What an antibody needs to hold an acyl carrier protein

The target is an acyl carrier protein from an uncultured Acetatifactor species, one of the small proteins that carry growing acyl chains during fatty acid synthesis. The sequence may be one domain of it.

Target sequence: MKADDVCSKVIEILDAYMEGVEWDSIGHDAGLAEQGMDSMTFIQVVVDIEAQFDIEIPDEYLLAEKMGTIGRIVDVVCGLLDGSI

The binder is an antibody Fv made of a heavy chain (HC) and a light chain (LC), each numbered sequentially.

Starting design: VH: EVQLLESGGGVVQPGGSLRLSCAASGFTFRRYIMNWVRQAPGRGLEWVSAIFGAGAFIYYADSVKGRFTISRDNSKNTLYLQMNSLRAEDTAVYYCAKNEVLESGGYYHLTIAYWGQGTLVTVSS VL: DIVMTQSPLSLPVTPGEPASISCRSSQSLLRGKRFNYLDWYLQKPGQSPQLLIYLASSRASGVPDRFSGSGSGTDFTLKISRVEAEDVGVYYCMQNLQFPFTFGQGTRLEIK

The predicted pose of the binder on its target:
Amino acid sequence: MKADDVCSKVIEILDAYMEGVEWDSIGHDAGLAEQGMDSMTFIQVVVDIEAQFDIEIPDEYLLAEKMGTIGRIVDVVCGLLDGSI
Amino acid sequence: EVQLLESGGGVVQPGGSLRLSCAASGFTFRRYIMNWVRQAPGRGLEWVSAIFGAGAFIYYADSVKGRFTISRDNSKNTLYLQMNSLRAEDTAVYYCAKNEVLESGGYYHLTIAYWGQGTLVTVSS
Amino acid sequence: DIVMTQSPLSLPVTPGEPASISCRSSQSLLRGKRFNYLDWYLQKPGQSPQLLIYLASSRASGVPDRFSGSGSGTDFTLKISRVEAEDVGVYYCMQNLQFPFTFGQGTRLEIK
Repeated sequence: MKADDVCSKVIEILDAYMEGVEWDSIGHDAGLAEQGMDSMTFIQVVVDIEAQFDIEIPDEYLLAEKMGTIGRIVDVVCGLLDGSI
Repeated sequence: EVQLLESGGGVVQPGGSLRLSCAASGFTFRRYIMNWVRQAPGRGLEWVSAIFGAGAFIYYADSVKGRFTISRDNSKNTLYLQMNSLRAEDTAVYYCAKNEVLESGGYYHLTIAYWGQGTLVTVSS
Repeated sequence: DIVMTQSPLSLPVTPGEPASISCRSSQSLLRGKRFNYLDWYLQKPGQSPQLLIYLASSRASGVPDRFSGSGSGTDFTLKISRVEAEDVGVYYCMQNLQFPFTFGQGTRLEIK
């Protein structure tokens, strides 16, 4: 799956759980916590990502420094899909 | 088939300690959030604590924070609750509970879906 | 903490008649403009709780269609279209929007 396709799906998932975010206007390095993502929203996003991509995200990646931005989430998903991580 | 079997309940004096266990089977234990929920006699349900797959994320109700420790051993498919500094108000049936991933409207959600039979903890002077 | 308030606390019903249970939260359970993080459980006498409804209105697997959930935001309702003897027990709503998860005080449904 191409990185652009992964990114589009990740944003679609984020939009389902978050309100008031202008996805076209925020950078992929912008903090999602700053955009209103709390721990429960993060958990629900992770579960939906795992189901949608048929992957298992290791617990060591479930941190803001690892998955706290669109870009980092996409990198983790792509890495799991291609087996590099 | 999901099975959750609690053990370790008993009678203890105030200030004492107990360790509860929950043996899990019928699912890939390490993948699921596990919870403890309690019910005092003649009272309603109170969520106590949750722990994620490898144990990186742990949450407690304020009523038990600092006294109870949730843990899991994924190699033994076992959830634990270490209860210290027990008080009379901790008297309850303690349930082991498993989250499930359920679909609604094309999206996936977490809900507590499976419960064990419970184990009784009595704290009396 | 989100406070969950149920009414009535005791609900005697005649078999075959409808029943309705109200649950109110101290703040909105609607997240993402789509999802109400409200679940319903039944605890039959001597048993552990069982999931009935999740996300306010979705029936869990194996739950008869005489059970239905509705509501949004802060006000939610569980309805039983025709009460049967096996429906006796205590009904709880629970929010799973944020930690700590919290339950209503319970509604005891009894056959009169």

The site lies mostly on target helices, with a few loop residues at its edge. It mixes oily residues such as Met40, Ile43 and Val47 with acidic ones such as Asp15, Asp38, Asp48 and Glu56. In the starting model, HC Arg30 and Arg31 form salt bridges with target Glu56, LC Arg31 does the same with target Asp38, and LC Phe99 and Phe101 lie against target Met40. The structures and the binding outcomes below all come from a prediction model, not from laboratory measurements. Each candidate is compared with the best design so far, which at first is the starting design.

What happens when LC Tyr37, in CDR-L1, loses its hydroxyl through the change Y37F? Predicted affinity stays about the same, so the starting design is kept. Tyr37 lies against target Gln44; Phe37 keeps that contact and adds target Tyr17. The aromatic ring probably matters more here than the hydroxyl, which made no hydrogen bond to the target in the model.

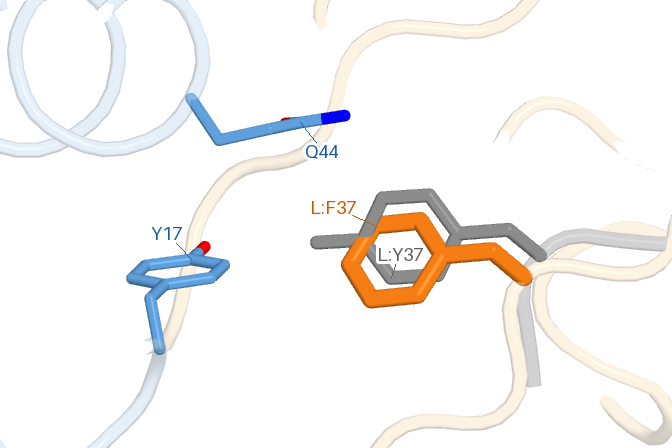
LC Y37F with target Tyr17 and Gln44; the old side chain is gray, the new one orange and the target blue. Throughout, dashed lines are the polar contacts of just the one model drawn; the text follows the consensus of the predictions, so the two can differ.

Does the positive charge of LC Arg34, also in CDR-L1, matter? The change R34N tests it. The calculation neither favors nor disfavors it, and the best design so far stands. Neither Arg34 nor Asn34 holds a steady contact with the target, which may be why the swap costs so little. Nearby, the backbone of LC Lys33 gains a hydrogen bond to the backbone of target Ala16.

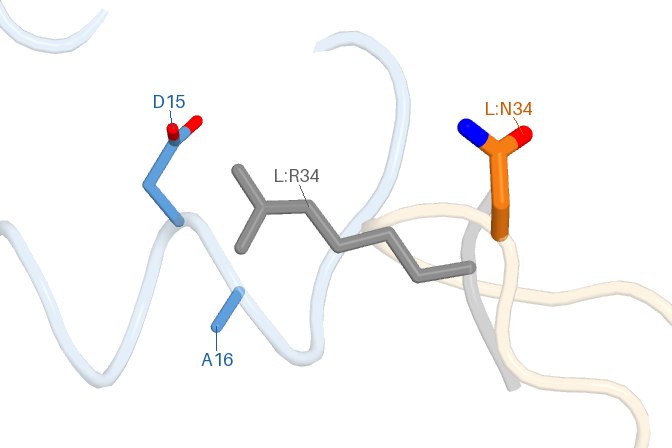
LC R34N with target Asp15 and Ala16.

How does the model respond when LC Phe35 in CDR-L1 becomes histidine, F35H? The change is expected to hurt, and it is not carried forward. Phe35 covers target Ala16 and Tyr17, while His35 cannot be placed reliably. A smaller, more polar ring is probably a weaker partner for this largely nonpolar contact.

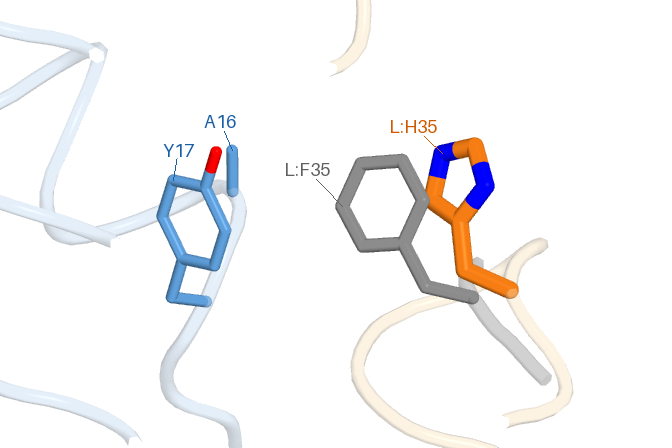
LC F35H with target Ala16 and Tyr17.

Can a small side chain stand in for HC His109, in CDR-H3? The change is H109S. Predicted affinity decreases sharply, so His109 stays. It sits against target Tyr17, and the model gives no dependable position for Ser109. Serine is probably too small to replace the contact between the two rings.

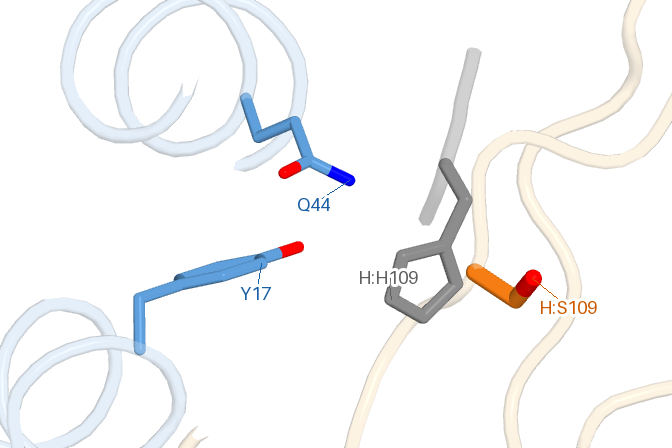
HC H109S with target Tyr17 and Gln44.

What if HC Val101, at another point in CDR-H3, becomes polar through V101Q? This is strongly disfavored by the calculation, and the starting design remains the reference. Val101 rests on target Val47, an oily contact between two similar side chains. Gln101 has no trustworthy placement, and its polar end is likely a poor match for that valine.

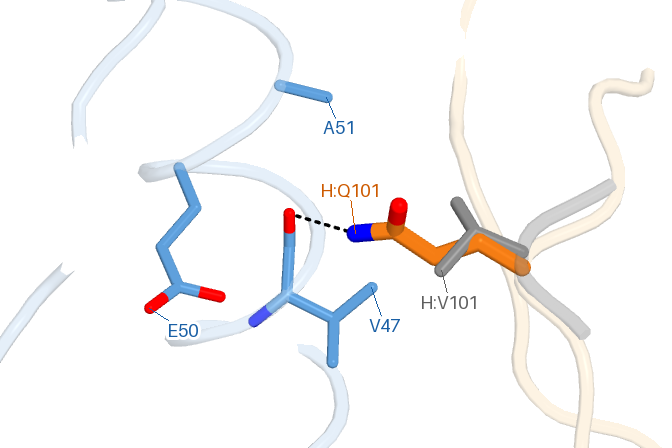
HC V101Q with target Val47, Glu50 and Ala51.

What do two changes do together: Y107H in CDR-H3 of the HC, and Y37F, seen earlier, in the LC? Predicted affinity increases by a large margin, and this pair becomes the best design so far. HC Tyr107 touches only target Ala16; His107 reaches target Glu12, Ile13, Ala16 and Asp48, with a hydrogen bond to Asp48. LC Phe37 now lies against target Tyr17. Since Y37F alone made little difference, the gain seems to depend on His107, though Y107H is never tested by itself. A compact polar ring plausibly suits this partly acidic spot.

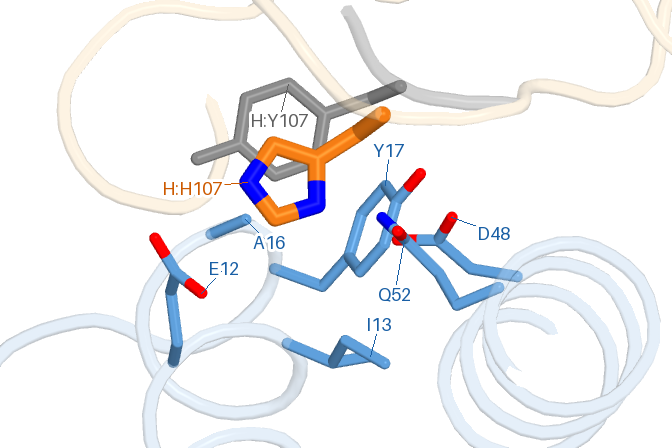
HC Y107H with target Glu12, Ile13, Ala16, Tyr17, Asp48 and Gln52.

Would a large side chain at LC Gly32, in CDR-L1, make use of the target surface beside it? The change is G32Y. It is expected to hurt badly, and the glycine is kept. Gly32 only grazes the target, whereas Tyr32 lies against target Ala16, Tyr17, Met18 and Glu19, and its backbone hydrogen bonds to Glu19. More contact does not mean a better prediction here; the added bulk may strain the fit.

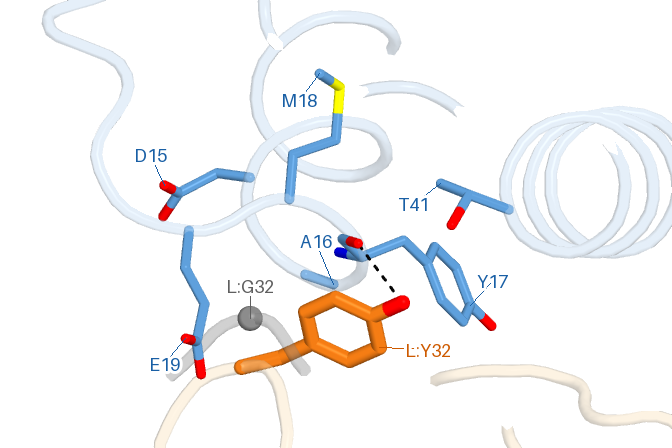
LC G32Y with target Asp15, Ala16, Tyr17, Met18, Glu19 and Thr41.

Is an aliphatic side chain as good as an aromatic one at HC position 57, in CDR-H2? The change is F57I. The calculation disfavors it, and Phe57 stays. The phenylalanine covers target Phe42, Ile43 and Leu62; Ile57 keeps Leu62, picks up Asp59 and loses the other two. The smaller side chain probably covers less of this oily patch.

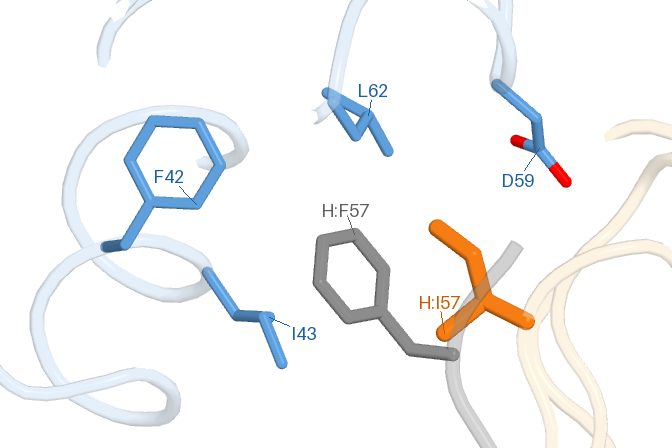
HC F57I with target Phe42, Ile43, Asp59 and Leu62.

What does a side chain do at HC Gly106, in CDR-H3, when G106T adds one? Predicted affinity falls steeply, so the change is dropped. The backbone hydrogen bond from this position to target Gln52 is present with either residue, so the contacts do not explain the loss. One possibility is that the loop has little room for anything larger than glycine.

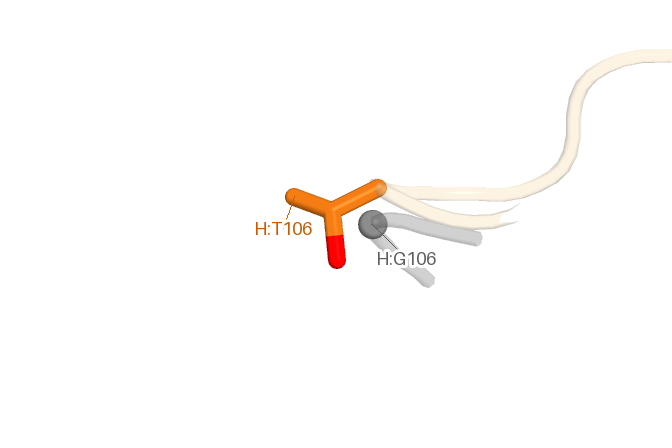
HC G106T, with no target residue close enough to be drawn.

Can a charged side chain replace HC Tyr59 in CDR-H2, as in Y59R? The prediction barely moves, and the best design so far is unchanged. Tyr59 rests on target Ile43; Arg59 gives that up and forms a hydrogen bond to target Ser39. A polar contact may roughly repay the lost oily one.

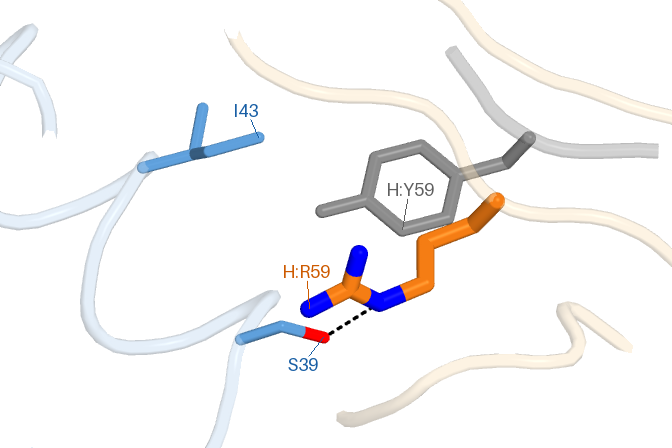
HC Y59R with target Ser39 and Ile43.

Does tryptophan behave differently from tyrosine at LC position 32? The change is G32W. Predicted affinity again decreases greatly, and Gly32 remains. Trp32 lies against target Ala16 and Glu19, and its backbone hydrogen bonds to Glu19, but HC Ala56 loses target Leu62 and LC Phe99 loses target Ile43. As with tyrosine, bulk is the likely problem.

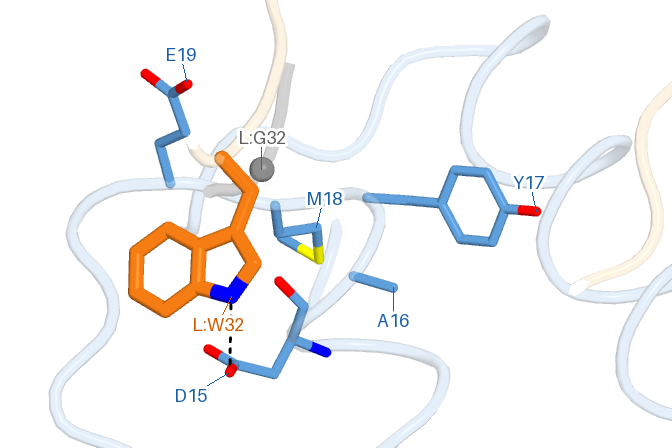
LC G32W with target Asp15, Ala16, Tyr17, Met18 and Glu19.

What if the same G32W comes with a change at its neighbor, R31K, in the LC? The pair is expected to hurt, though less than G32W alone, and it is not carried forward. Arg31 has a salt bridge with target Asp38 and a hydrogen bond to target Thr41; Lys31 keeps the positive charge but holds neither contact firmly. LC Arg34 gains a salt bridge with target Asp15, which may soften the loss. R31K is never tried alone, so its own effect is unknown.

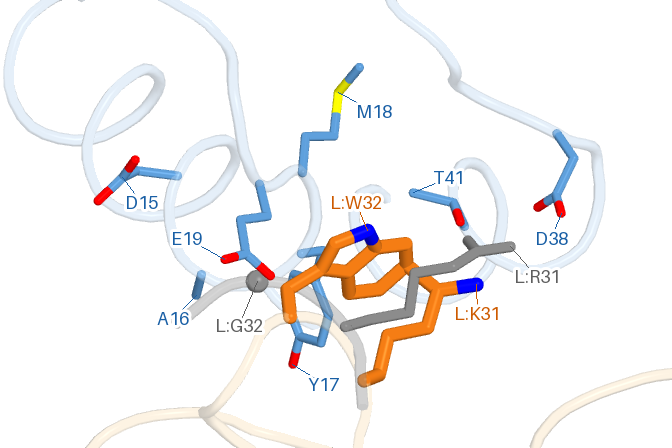
LC R31K and G32W with target Asp15, Ala16, Tyr17, Met18, Glu19, Asp38 and Thr41.

How much does one methyl group matter at HC Ala54, in CDR-H2? The change A54G removes it. The calculation favors the result, and Gly54 joins the best design so far. The backbone hydrogen bond to target Asp59 is there before and after, while HC Ala56 loses its contact with target Leu62. The contacts therefore do not account for the gain; a smaller residue may simply fit better.

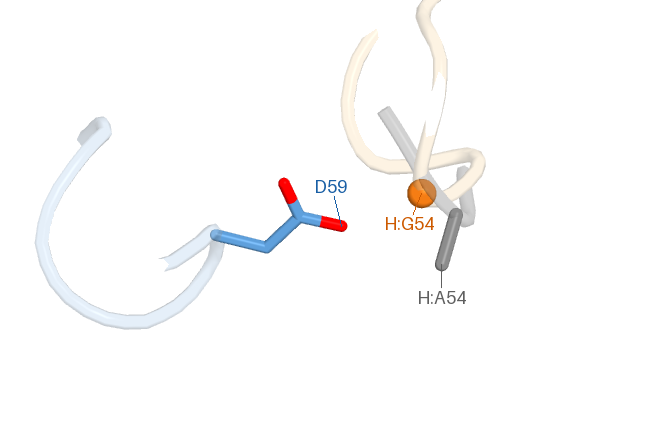
HC A54G with target Asp59.

If phenylalanine is accepted at LC position 37, is a still larger aromatic accepted too? The change is F37W. It is strongly disfavored, and Phe37 stays. Both side chains lie against target Tyr17 and Gln44, so the contacts look alike. Tyrosine and phenylalanine are both tolerated here, which suggests that tryptophan is too large.

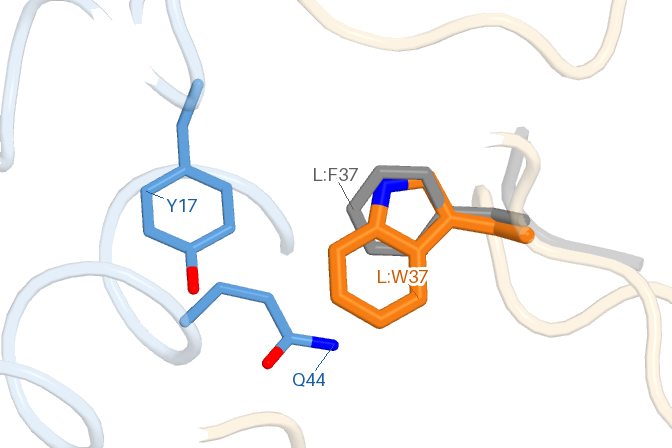
LC F37W with target Tyr17 and Gln44.

Must HC Leu110, in CDR-H3, be oily? The change L110T makes it smaller and more polar. Predicted affinity increases, and the candidate becomes the best design so far. Thr110 keeps both the backbone hydrogen bond to target Gln44 and the contact with target Val47. Elsewhere, the side chain of HC Arg31 gains a hydrogen bond to the backbone of target Ile55, and HC Tyr59 gains one to target Ser39. These added polar contacts may contribute.

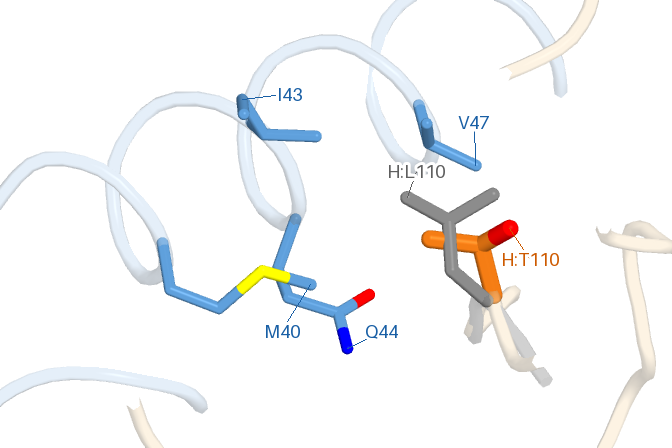
HC L110T with target Met40, Ile43, Gln44 and Val47.

This last candidate is the overall best, and it is predicted to bind far better than the starting design. It carries Y107H, A54G and L110T in the HC and Y37F in the LC.

Final design: VH: EVQLLESGGGVVQPGGSLRLSCAASGFTFRRYIMNWVRQAPGRGLEWVSAIFGGGAFIYYADSVKGRFTISRDNSKNTLYLQMNSLRAEDTAVYYCAKNEVLESGGHYHTTIAYWGQGTLVTVSS VL: DIVMTQSPLSLPVTPGEPASISCRSSQSLLRGKRFNFLDWYLQKPGQSPQLLIYLASSRASGVPDRFSGSGSGTDFTLKISRVEAEDVGVYYCMQNLQFPFTFGQGTRLEIK

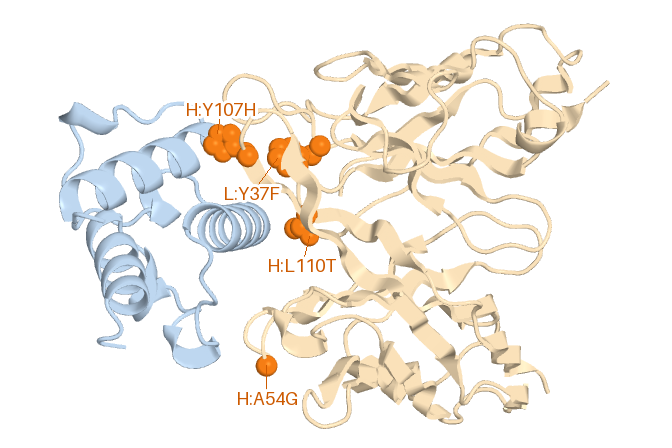
The whole final complex, with the target pale blue, the binder pale orange and the changed side chains as orange spheres.

What does this target want from a binder? For its oily patches, the predictions favor HC Val101 against target Val47, HC Phe57 over target Phe42, Ile43 and Leu62, and LC Phe35 near target Ala16 and Tyr17; a polar residue at HC 101 or LC 35, or a smaller one at HC 57, is expected to hurt. HC His109 suits target Tyr17 better than serine does. Histidine at HC 107 looks valuable beside target Asp48, although it is tested only together with LC Y37F. LC position 37 accepts tyrosine or phenylalanine but not tryptophan.

Small residues matter as well. The predictions favor glycine at HC 54 and HC 106 and at LC 32, where large aromatics are costly even when they add contacts. Threonine is preferred to leucine at HC 110, while HC 59 and LC 34 are more forgiving. The arginines facing target Glu56 and Asp38 match their charge and seem worth keeping, but no candidate tests any of them alone.